# A nanobody on a tyrosine-rich face of a LuxR family regulator

The surface this nanobody covers is largely helical and rich in tyrosines, with lysine, arginine and leucine side chains among them. It belongs to a LuxR family transcriptional regulator from Pandoraea, and the sequence given may be one domain of that protein.

Target sequence: MTIKVIIADDHPIVRLGIRLMLKDRLNVEIVGEASDSSELIAQLGKMPCDVIITDYSMPGGSYKDGLYLISYIRRYYPDVKVVVLTMLENLAILRSMLKLGVHSILSKSDDQERIAEAVTVVADGSHYVPATLAARLNQASSDESWGGEAPLLSAREVEVVRLFVSGMTITEIAARLNRSIKTVSSQKNNAMRKLGIGRDVDLYKYATRSGIG

Starting nanobody: EVQVVESGGGLVQPGGSLRLSCAASGFSENILDIVMAWYRQAPGNQHERVAIIFSNGRTEYRDSVKGRFTISRDNAKNTGYLQMNSLKSEDTAVYYCATEVWDSDSSYRPKIYWGQGTQVTVSS

Here is the predicted structure of the unmutated complex.
Amino acid sequence: MTIKVIIADDHPIVRLGIRLMLKDRLNVEIVGEASDSSELIAQLGKMPCDVIITDYSMPGGSYKDGLYLISYIRRYYPDVKVVVLTMLENLAILRSMLKLGVHSILSKSDDQERIAEAVTVVADGSHYVPATLAARLNQASSDESWGGEAPLLSAREVEVVRLFVSGMTITEIAARLNRSIKTVSSQKNNAMRKLGIGRDVDLYKYATRSGIG
Amino acid sequence: EVQVVESGGGLVQPGGSLRLSCAASGFSENILDIVMAWYRQAPGNQHERVAIIFSNGRTEYRDSVKGRFTISRDNAKNTGYLQMNSLKSEDTAVYYCATEVWDSDSSYRPKIYWGQGTQVTVSS
């Protein structure tokens, strides 16, 4: 059975690199390429696809990118296996991708030679996480400041965390968002609980490492 | 506020046809995508998705209705349709339109707006 693959990345050189990594696999056929989410979704609607290889960040498309795009694909194209190839190192976001059902996460800097293996493994529904990434995920779950697995923050929780770490008080955030102080405080506290963070200084550290701030 | 109104249900004999309509209104300017689906529920059963249509025109159908049902949409009117042909007694159910709205301000999940349902009864 030939594995049908679509490659999505806004950089043509990255797409070429992926093509070269897959060129010698007789069981793999690249059926399309996309430079943004609009092109990716259009191709998913037109042709059979078993696996996508997508960047996390692809600006300019109608379906945004990141966790939003992944959630859209997982909801409406559940039989498509998702491999994310990314420069992103934020472990909470990487865990969120896995929670959304992403089948593989590969580092653009460290794991390019693993693309063909990942495609083959995920095609049957298995998950592929390289040992180096798996080790980093286990180390972060052992961190006192992080707790266990980082949960997916809601858009409203991310919004509150961003404003808070930018220096705004709860009262200022409430006024800006037209929410009660109680609601904003609850949203911040829920975010901290989900992240396993008990001190505000650790929230600032998290936001810096996660790219939220 | 988004409103979803179904119409077109009724009583029909086996082999007959019905056309359901789903009119959606009240969308904000923040909309990135709208996906329309028809669900049904017979007494004692769980909801099941019957058909779904994406903004790019792609459709998917439950196997039991493939070849008999056709989903379509008129984007200018924000209206979806379910043409149901060759109806069988097992198609008897309340049919619900779901409008799944992806906007720039929502979380990683769509907002789903349901109509109140329209009864379809297939009996001789």

Numbering is sequential along each chain and follows no antibody scheme. The site comprises target Tyr68, Tyr72, Arg75 and Tyr76 on a helix, flanked by Tyr63, Lys64 and Tyr77 in loops. The nanobody meets it with its three binding loops, CDR1, CDR2 and CDR3.

All structures and binding changes described here are computational predictions, not experimental observations. Each round makes one or two swaps in the reference, the best nanobody so far, and is judged against it.

## Round 1: D103Y

Replacing Asp103 in CDR3 with tyrosine improves predicted binding. Both residues only graze target Tyr68, so direct contact does not explain the gain. The pose shifts, and binder Tyr108 gains packing against target Tyr68 while leaving target Leu152, which suggests an indirect benefit. This variant becomes the reference.

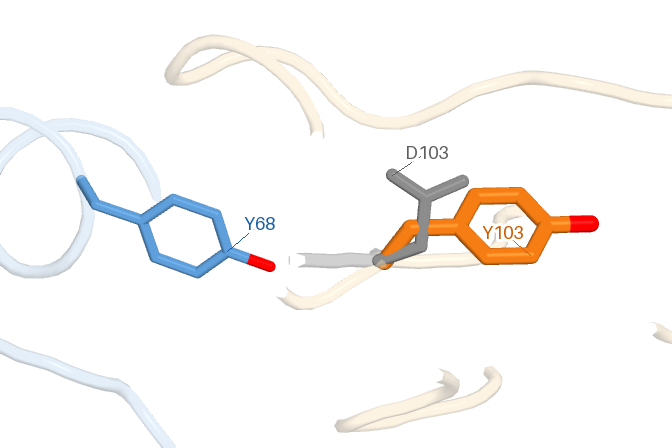
D103Y beside target Tyr68, with the old side chain in gray, the new one in orange and the target residue in blue. These views use one predicted model apiece and draw its polar contacts as dashes; only those that persist from model to model count as bonds in the text.

## Round 2: P110W

Tryptophan in place of CDR3 Pro110 greatly reduces predicted binding. The proline rests against target Arg75, whereas the variant has no reliable pose from which to read contacts. The large indole may not fit, or the loop may need proline's backbone constraint. Pro110 stays.

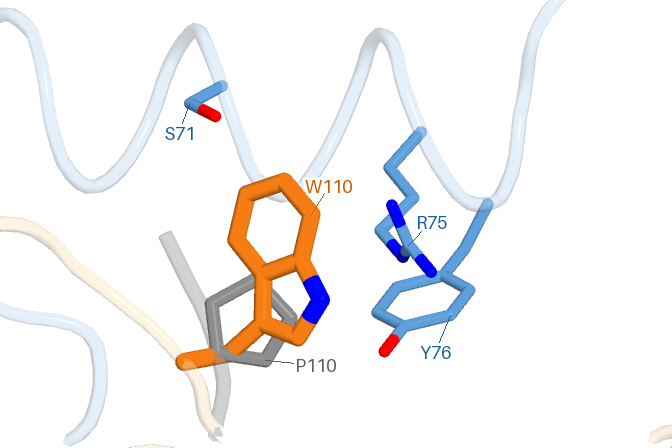
P110W with target Ser71, Arg75 and Tyr76.

## Round 3: W102F

When Trp102 in CDR3 becomes phenylalanine, predicted binding is sharply reduced. In the reference, the indole lies against target Tyr68, Ser71, Tyr72 and Tyr76 and hydrogen bonds to Tyr76. The variant cannot be placed with confidence and is set aside. Phenylalanine is smaller and has no side-chain donor, so it probably sacrifices both packing and polar contact.

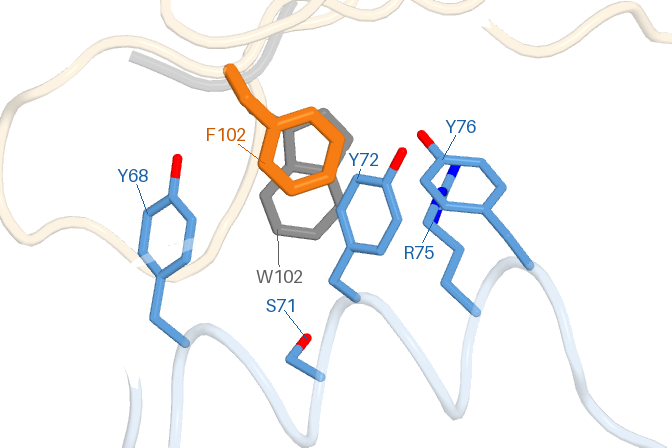
W102F among target Tyr68, Ser71, Tyr72, Arg75 and Tyr76.

## Round 4: W102Y

Tyrosine at the same position also reduces predicted binding greatly, and no dependable pose emerges. A phenol can donate a hydrogen bond, but its outline and donor position differ from an indole's. An aromatic ring with a donor thus appears insufficient for this cluster of target tyrosines. The reference keeps Trp102.

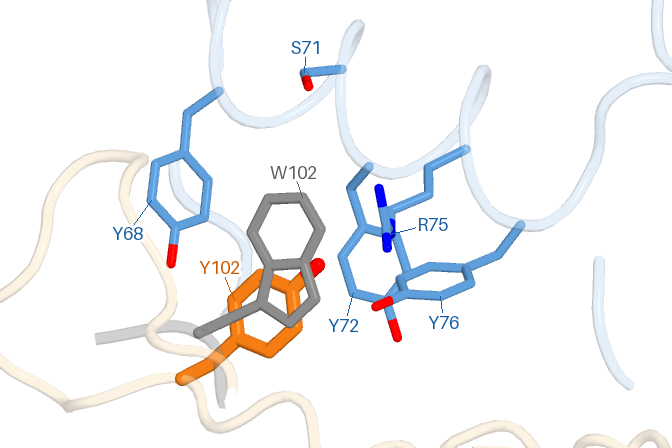
W102Y with target Tyr68, Ser71, Tyr72, Arg75 and Tyr76.

## Round 5: F54Y and Y103F

Phe54 in CDR2 gains a hydroxyl while Tyr103 in CDR3 loses one, and predicted binding is much reduced. Beforehand, Phe54 packs against target Tyr76 and Tyr103 brushes target Tyr68; afterward, the placement is uncertain. Burying a new hydroxyl beside Tyr76 could be costly, but the effects cannot be separated. Neither swap is kept.

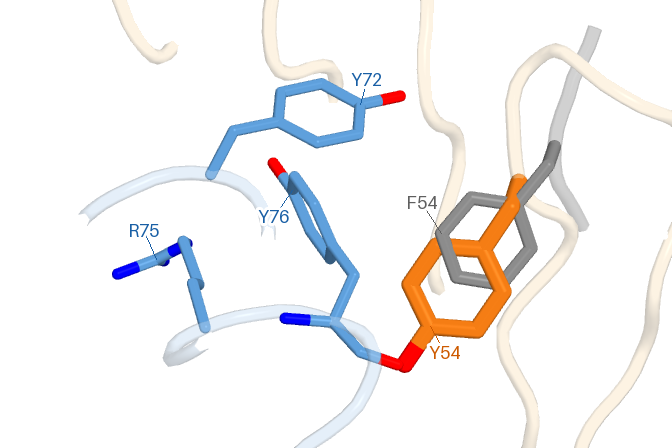
F54Y near target Tyr72, Arg75 and Tyr76.

## Round 6: E100D and S107Y

Two CDR3 swaps, Glu100 to aspartate and Ser107 to tyrosine, leave predicted binding essentially unchanged. The pose shifts, yet the shorter acid preserves the salt bridge to target Arg75 and the hydrogen bond to target Tyr76, against which it also packs. Binder residue 107 only skims target Tyr68 in either form. The carboxylate seems to matter more than its exact reach. The reference stands.

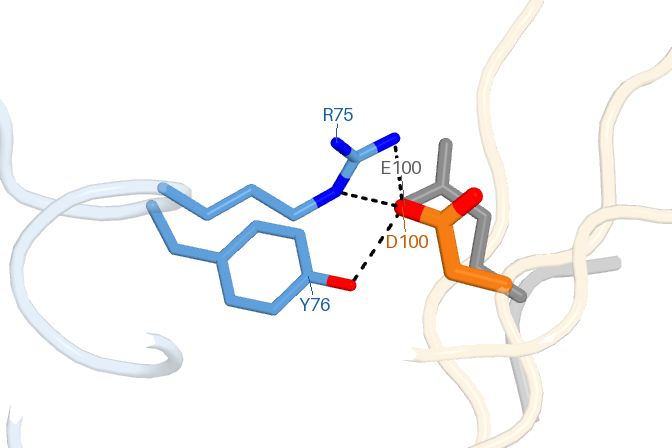
E100D beside target Arg75 and Tyr76.

## Round 7: W102I and S104Q

With isoleucine for Trp102 and glutamine for Ser104, both in CDR3, predicted binding is severely reduced. There is no trustworthy pose, and the pair is dropped. Isoleucine lacks the flat ring that Trp102 lays against the target tyrosines, which is a plausible cause given rounds 3 and 4. Ser104 makes a backbone hydrogen bond to target Lys64, and the effect of glutamine there remains unknown.

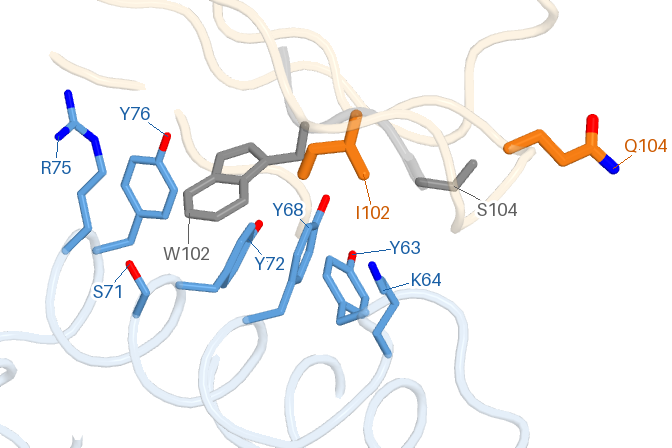
W102I and S104Q with target residues including Lys64, Tyr68, Tyr72 and Tyr76.

## Round 8: V35T and W102F

Pairing threonine at CDR1 position 35 with phenylalanine at CDR3 position 102 brings a large reduction in predicted binding. Both original residues, Val35 and Trp102, touch target Tyr76, and the variant's contacts cannot be assigned. W102F alone already causes a large loss, so little can be learned about the more polar threonine. Both swaps are discarded.

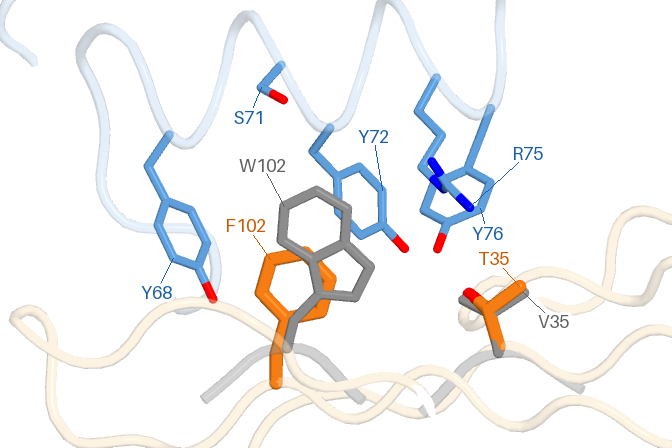
V35T and W102F with target Tyr68, Ser71, Tyr72, Arg75 and Tyr76.

## Round 9: R109E

Reversing the charge at CDR3 position 109, from arginine to glutamate, improves predicted binding. The pose shifts, but neither residue holds a lasting contact with the target, so the contacts offer no explanation. One possibility is that a less positive loop suits a surface bearing Lys64 and Arg75. Glu109 joins Tyr103 in the reference.

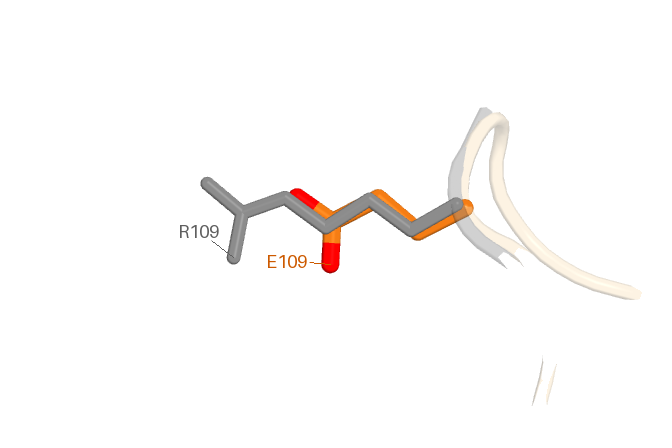
R109E, with no target residue near enough to be drawn.

## Round 10: K111D

Exchanging CDR3 Lys111 for aspartate leaves predicted binding about the same. The lysine has no persistent partner. In the shifted pose, the aspartate lies near the like charge of target Glu157, while binder Asp105 gains a salt bridge to target Arg156. Repulsion and attraction may roughly cancel. The swap is not carried forward.

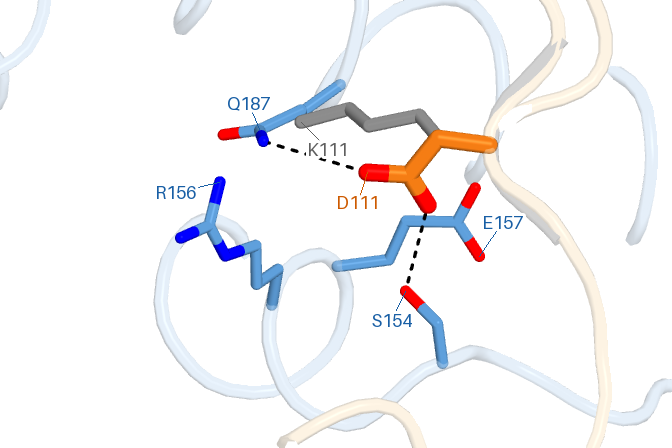
K111D with target Ser154, Arg156, Glu157 and Gln187.

## Round 11: E100G and S107N

Glycine replaces Glu100 and asparagine replaces Ser107 in CDR3, and predicted binding is greatly reduced. No convincing pose is found. Glycine removes the carboxylate that pairs with target Arg75, probably loses the hydrogen bond to target Tyr76, and may loosen the loop. That seems a likelier cause than altering Ser107, which scarcely reaches target Tyr68, although neither swap is tested alone. The reference stays as it is.

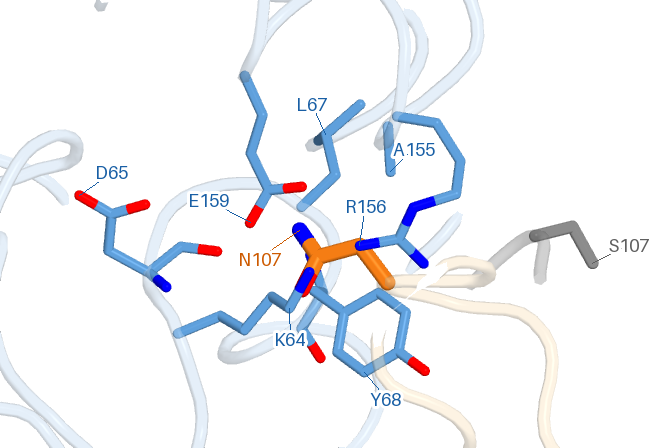
S107N with target residues including Lys64, Leu67, Tyr68 and Arg156.

## Round 12: V35I and Y103D

Enlarging CDR1 Val35 to isoleucine while returning CDR3 Tyr103 to aspartate strongly reduces predicted binding. In the current reference, Val35 sits against target Tyr76, and Tyr103 makes a backbone hydrogen bond to target Tyr68. The variant has no well-defined placement and is dropped. Undoing round 1 probably contributes, and the extra carbon at position 35 may add crowding.

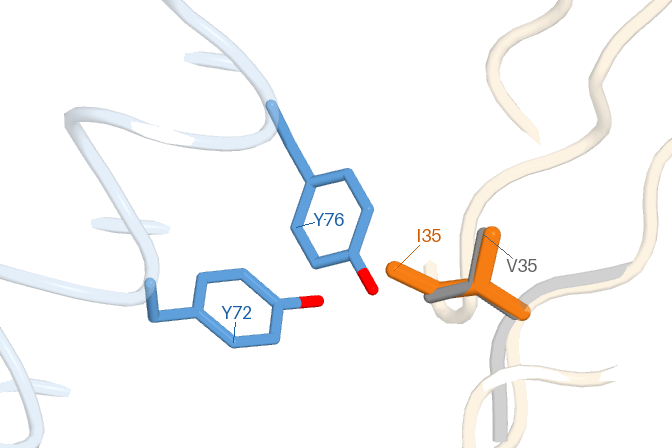
V35I next to target Tyr72 and Tyr76.

## Round 13: Y103W

Tryptophan in place of CDR3 Tyr103 reduces predicted binding. The backbone hydrogen bond to target Tyr68 gives way to a glancing contact. Any residue offers a backbone, but the bulkier side chain may move it out of bonding position. Tyr103 is retained.

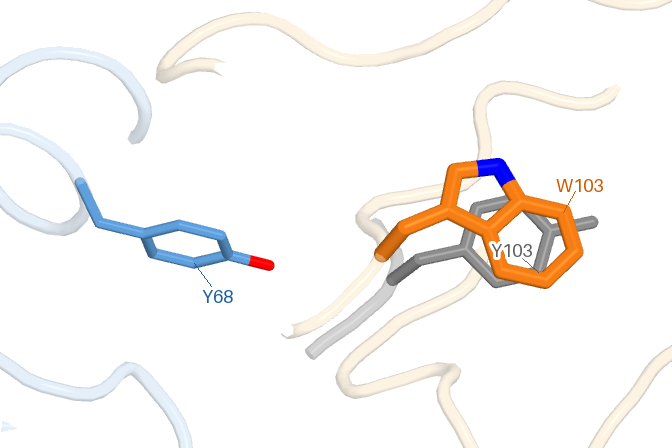
Y103W beside target Tyr68.

## Round 14: V35F and S55I

When CDR1 Val35 becomes phenylalanine and CDR2 Ser55 becomes isoleucine, predicted binding is reduced by a wide margin. Val35 packs against target Tyr76, while Ser55 lies at the fringe of target Tyr63. The variant's pose is too uncertain to interpret, and neither swap is kept. A phenyl ring may overfill the valine's space, but the isoleucine could also be responsible.

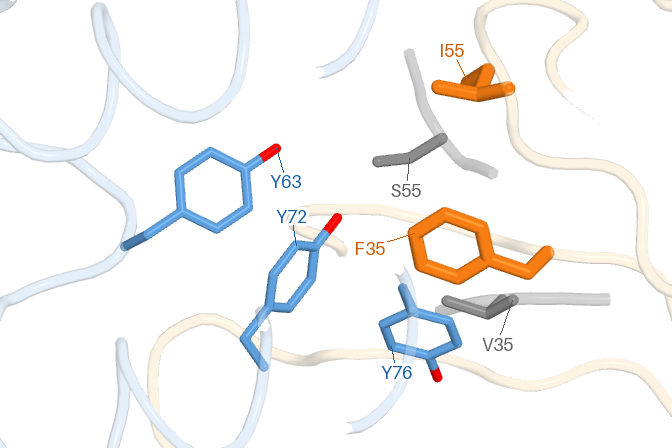
V35F and S55I with target Tyr63, Tyr72 and Tyr76.

## Round 15: L32I and D33E

Neighbouring CDR1 swaps, Leu32 to isoleucine and Asp33 to glutamate, improve predicted binding. Ile32 keeps the leucine's packing against target Lys64 and Tyr68 and adds target Tyr63. Glu33, like the aspartate, lies against target Tyr72 and hydrogen bonds to it, but trades packing against Tyr63 for a hydrogen bond.

The longer acid plausibly reaches that tyrosine's hydroxyl while the differently branched isoleucine takes over the packing. The gain belongs to the pair, and both enter the reference.

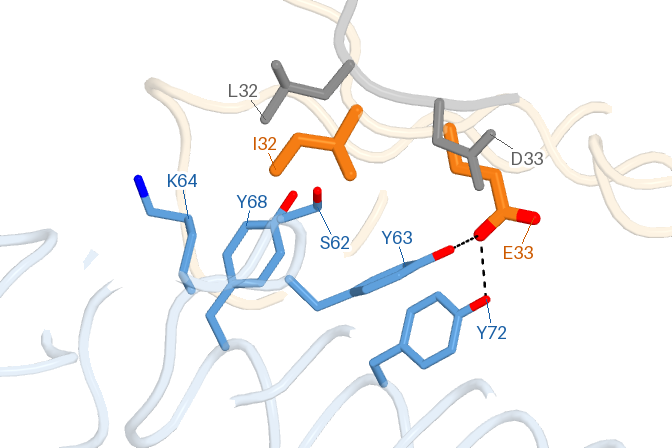
L32I and D33E with target Ser62, Tyr63, Lys64, Tyr68 and Tyr72.

## Round 16: R58Y

With tyrosine substituted for Arg58 in CDR2, predicted binding is reduced. The arginine lies along target Gly45 and Tyr77 and hydrogen bonds to Tyr77. The tyrosine keeps only the Gly45 contact, and elsewhere binder Tyr108 loses its packing against target Leu100. A rigid ring seems unable to follow the path of the long, flexible arginine, which stays.

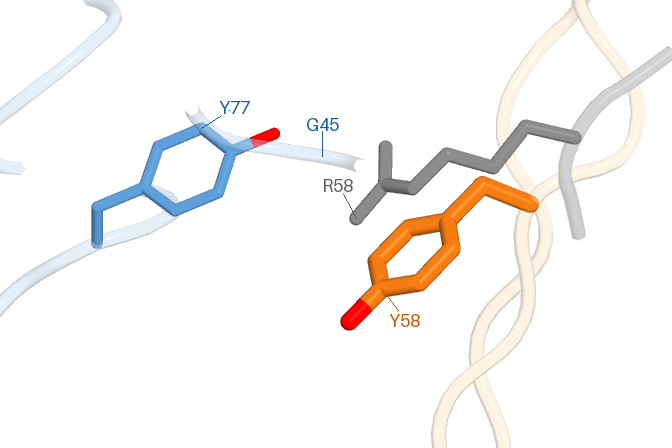
R58Y with target Gly45 and Tyr77.

## Round 17: S104D and Y108D

Aspartates in place of CDR3 Ser104 and Tyr108 reduce predicted binding drastically. In the reference, Ser104 makes a backbone hydrogen bond to target Lys64, and Tyr108 makes one to target Ser71 while packing against target Leu67, Tyr68 and Leu100. The variant yields no credible pose and is rejected. A small charged group is probably a poor match for that nonpolar patch, though S104D may share the cost.

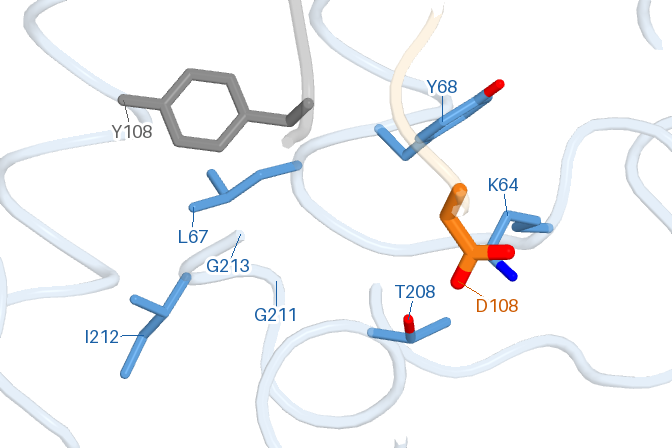
Y108D with target residues including Lys64, Leu67, Tyr68 and Ile212.

## The final design: L32I, D33E, D103Y and R109E

The best design of the series is the reference set in round 15. Its predicted binding is greatly improved over the start, and its interface is modelled with moderate confidence.

Final nanobody: EVQVVESGGGLVQPGGSLRLSCAASGFSENIIEIVMAWYRQAPGNQHERVAIIFSNGRTEYRDSVKGRFTISRDNAKNTGYLQMNSLKSEDTAVYYCATEVWYSDSSYEPKIYWGQGTQVTVSS

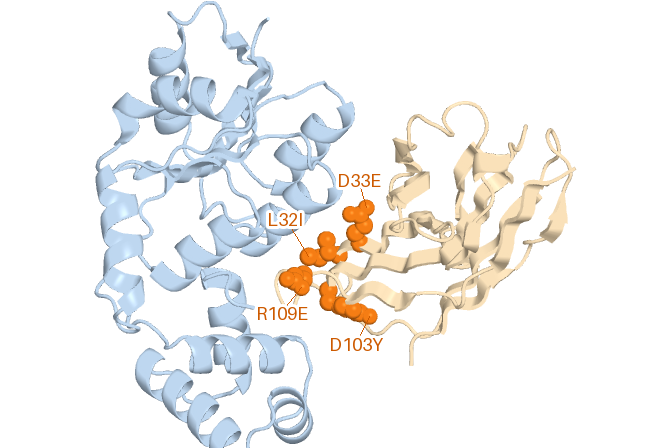
The whole final complex, with the target in pale blue, the nanobody in pale orange and the side chains that differ from the start as orange spheres.

## What this target wants from a binder

The predictions favor tryptophan at binder position 102, lying among target Tyr68, Tyr72 and Tyr76. Nearby they favor an acid at position 100 to pair with target Arg75, where either glutamate or aspartate appears to serve. Binder Val35, Ile52 and Phe54 supply nonpolar packing around target Tyr76, and binder Tyr108 covers a leucine-rich patch, although none of these is varied alone.

Around that core, the preferred binder has proline at 110 against target Arg75, arginine at 58 reaching target Tyr77, and Ile32 with Glu33 engaging target Tyr63 and its neighbours. Tyrosine at 103 and glutamate at 109 are also favored, perhaps through loop placement or overall charge.

The predictions argue against smaller rings at 102, tryptophan at 103 or 110, and tyrosine at 58. On the weaker evidence of paired swaps, they also discourage removing the acid at 100, placing an acid at 108, or altering Val35 or Phe54.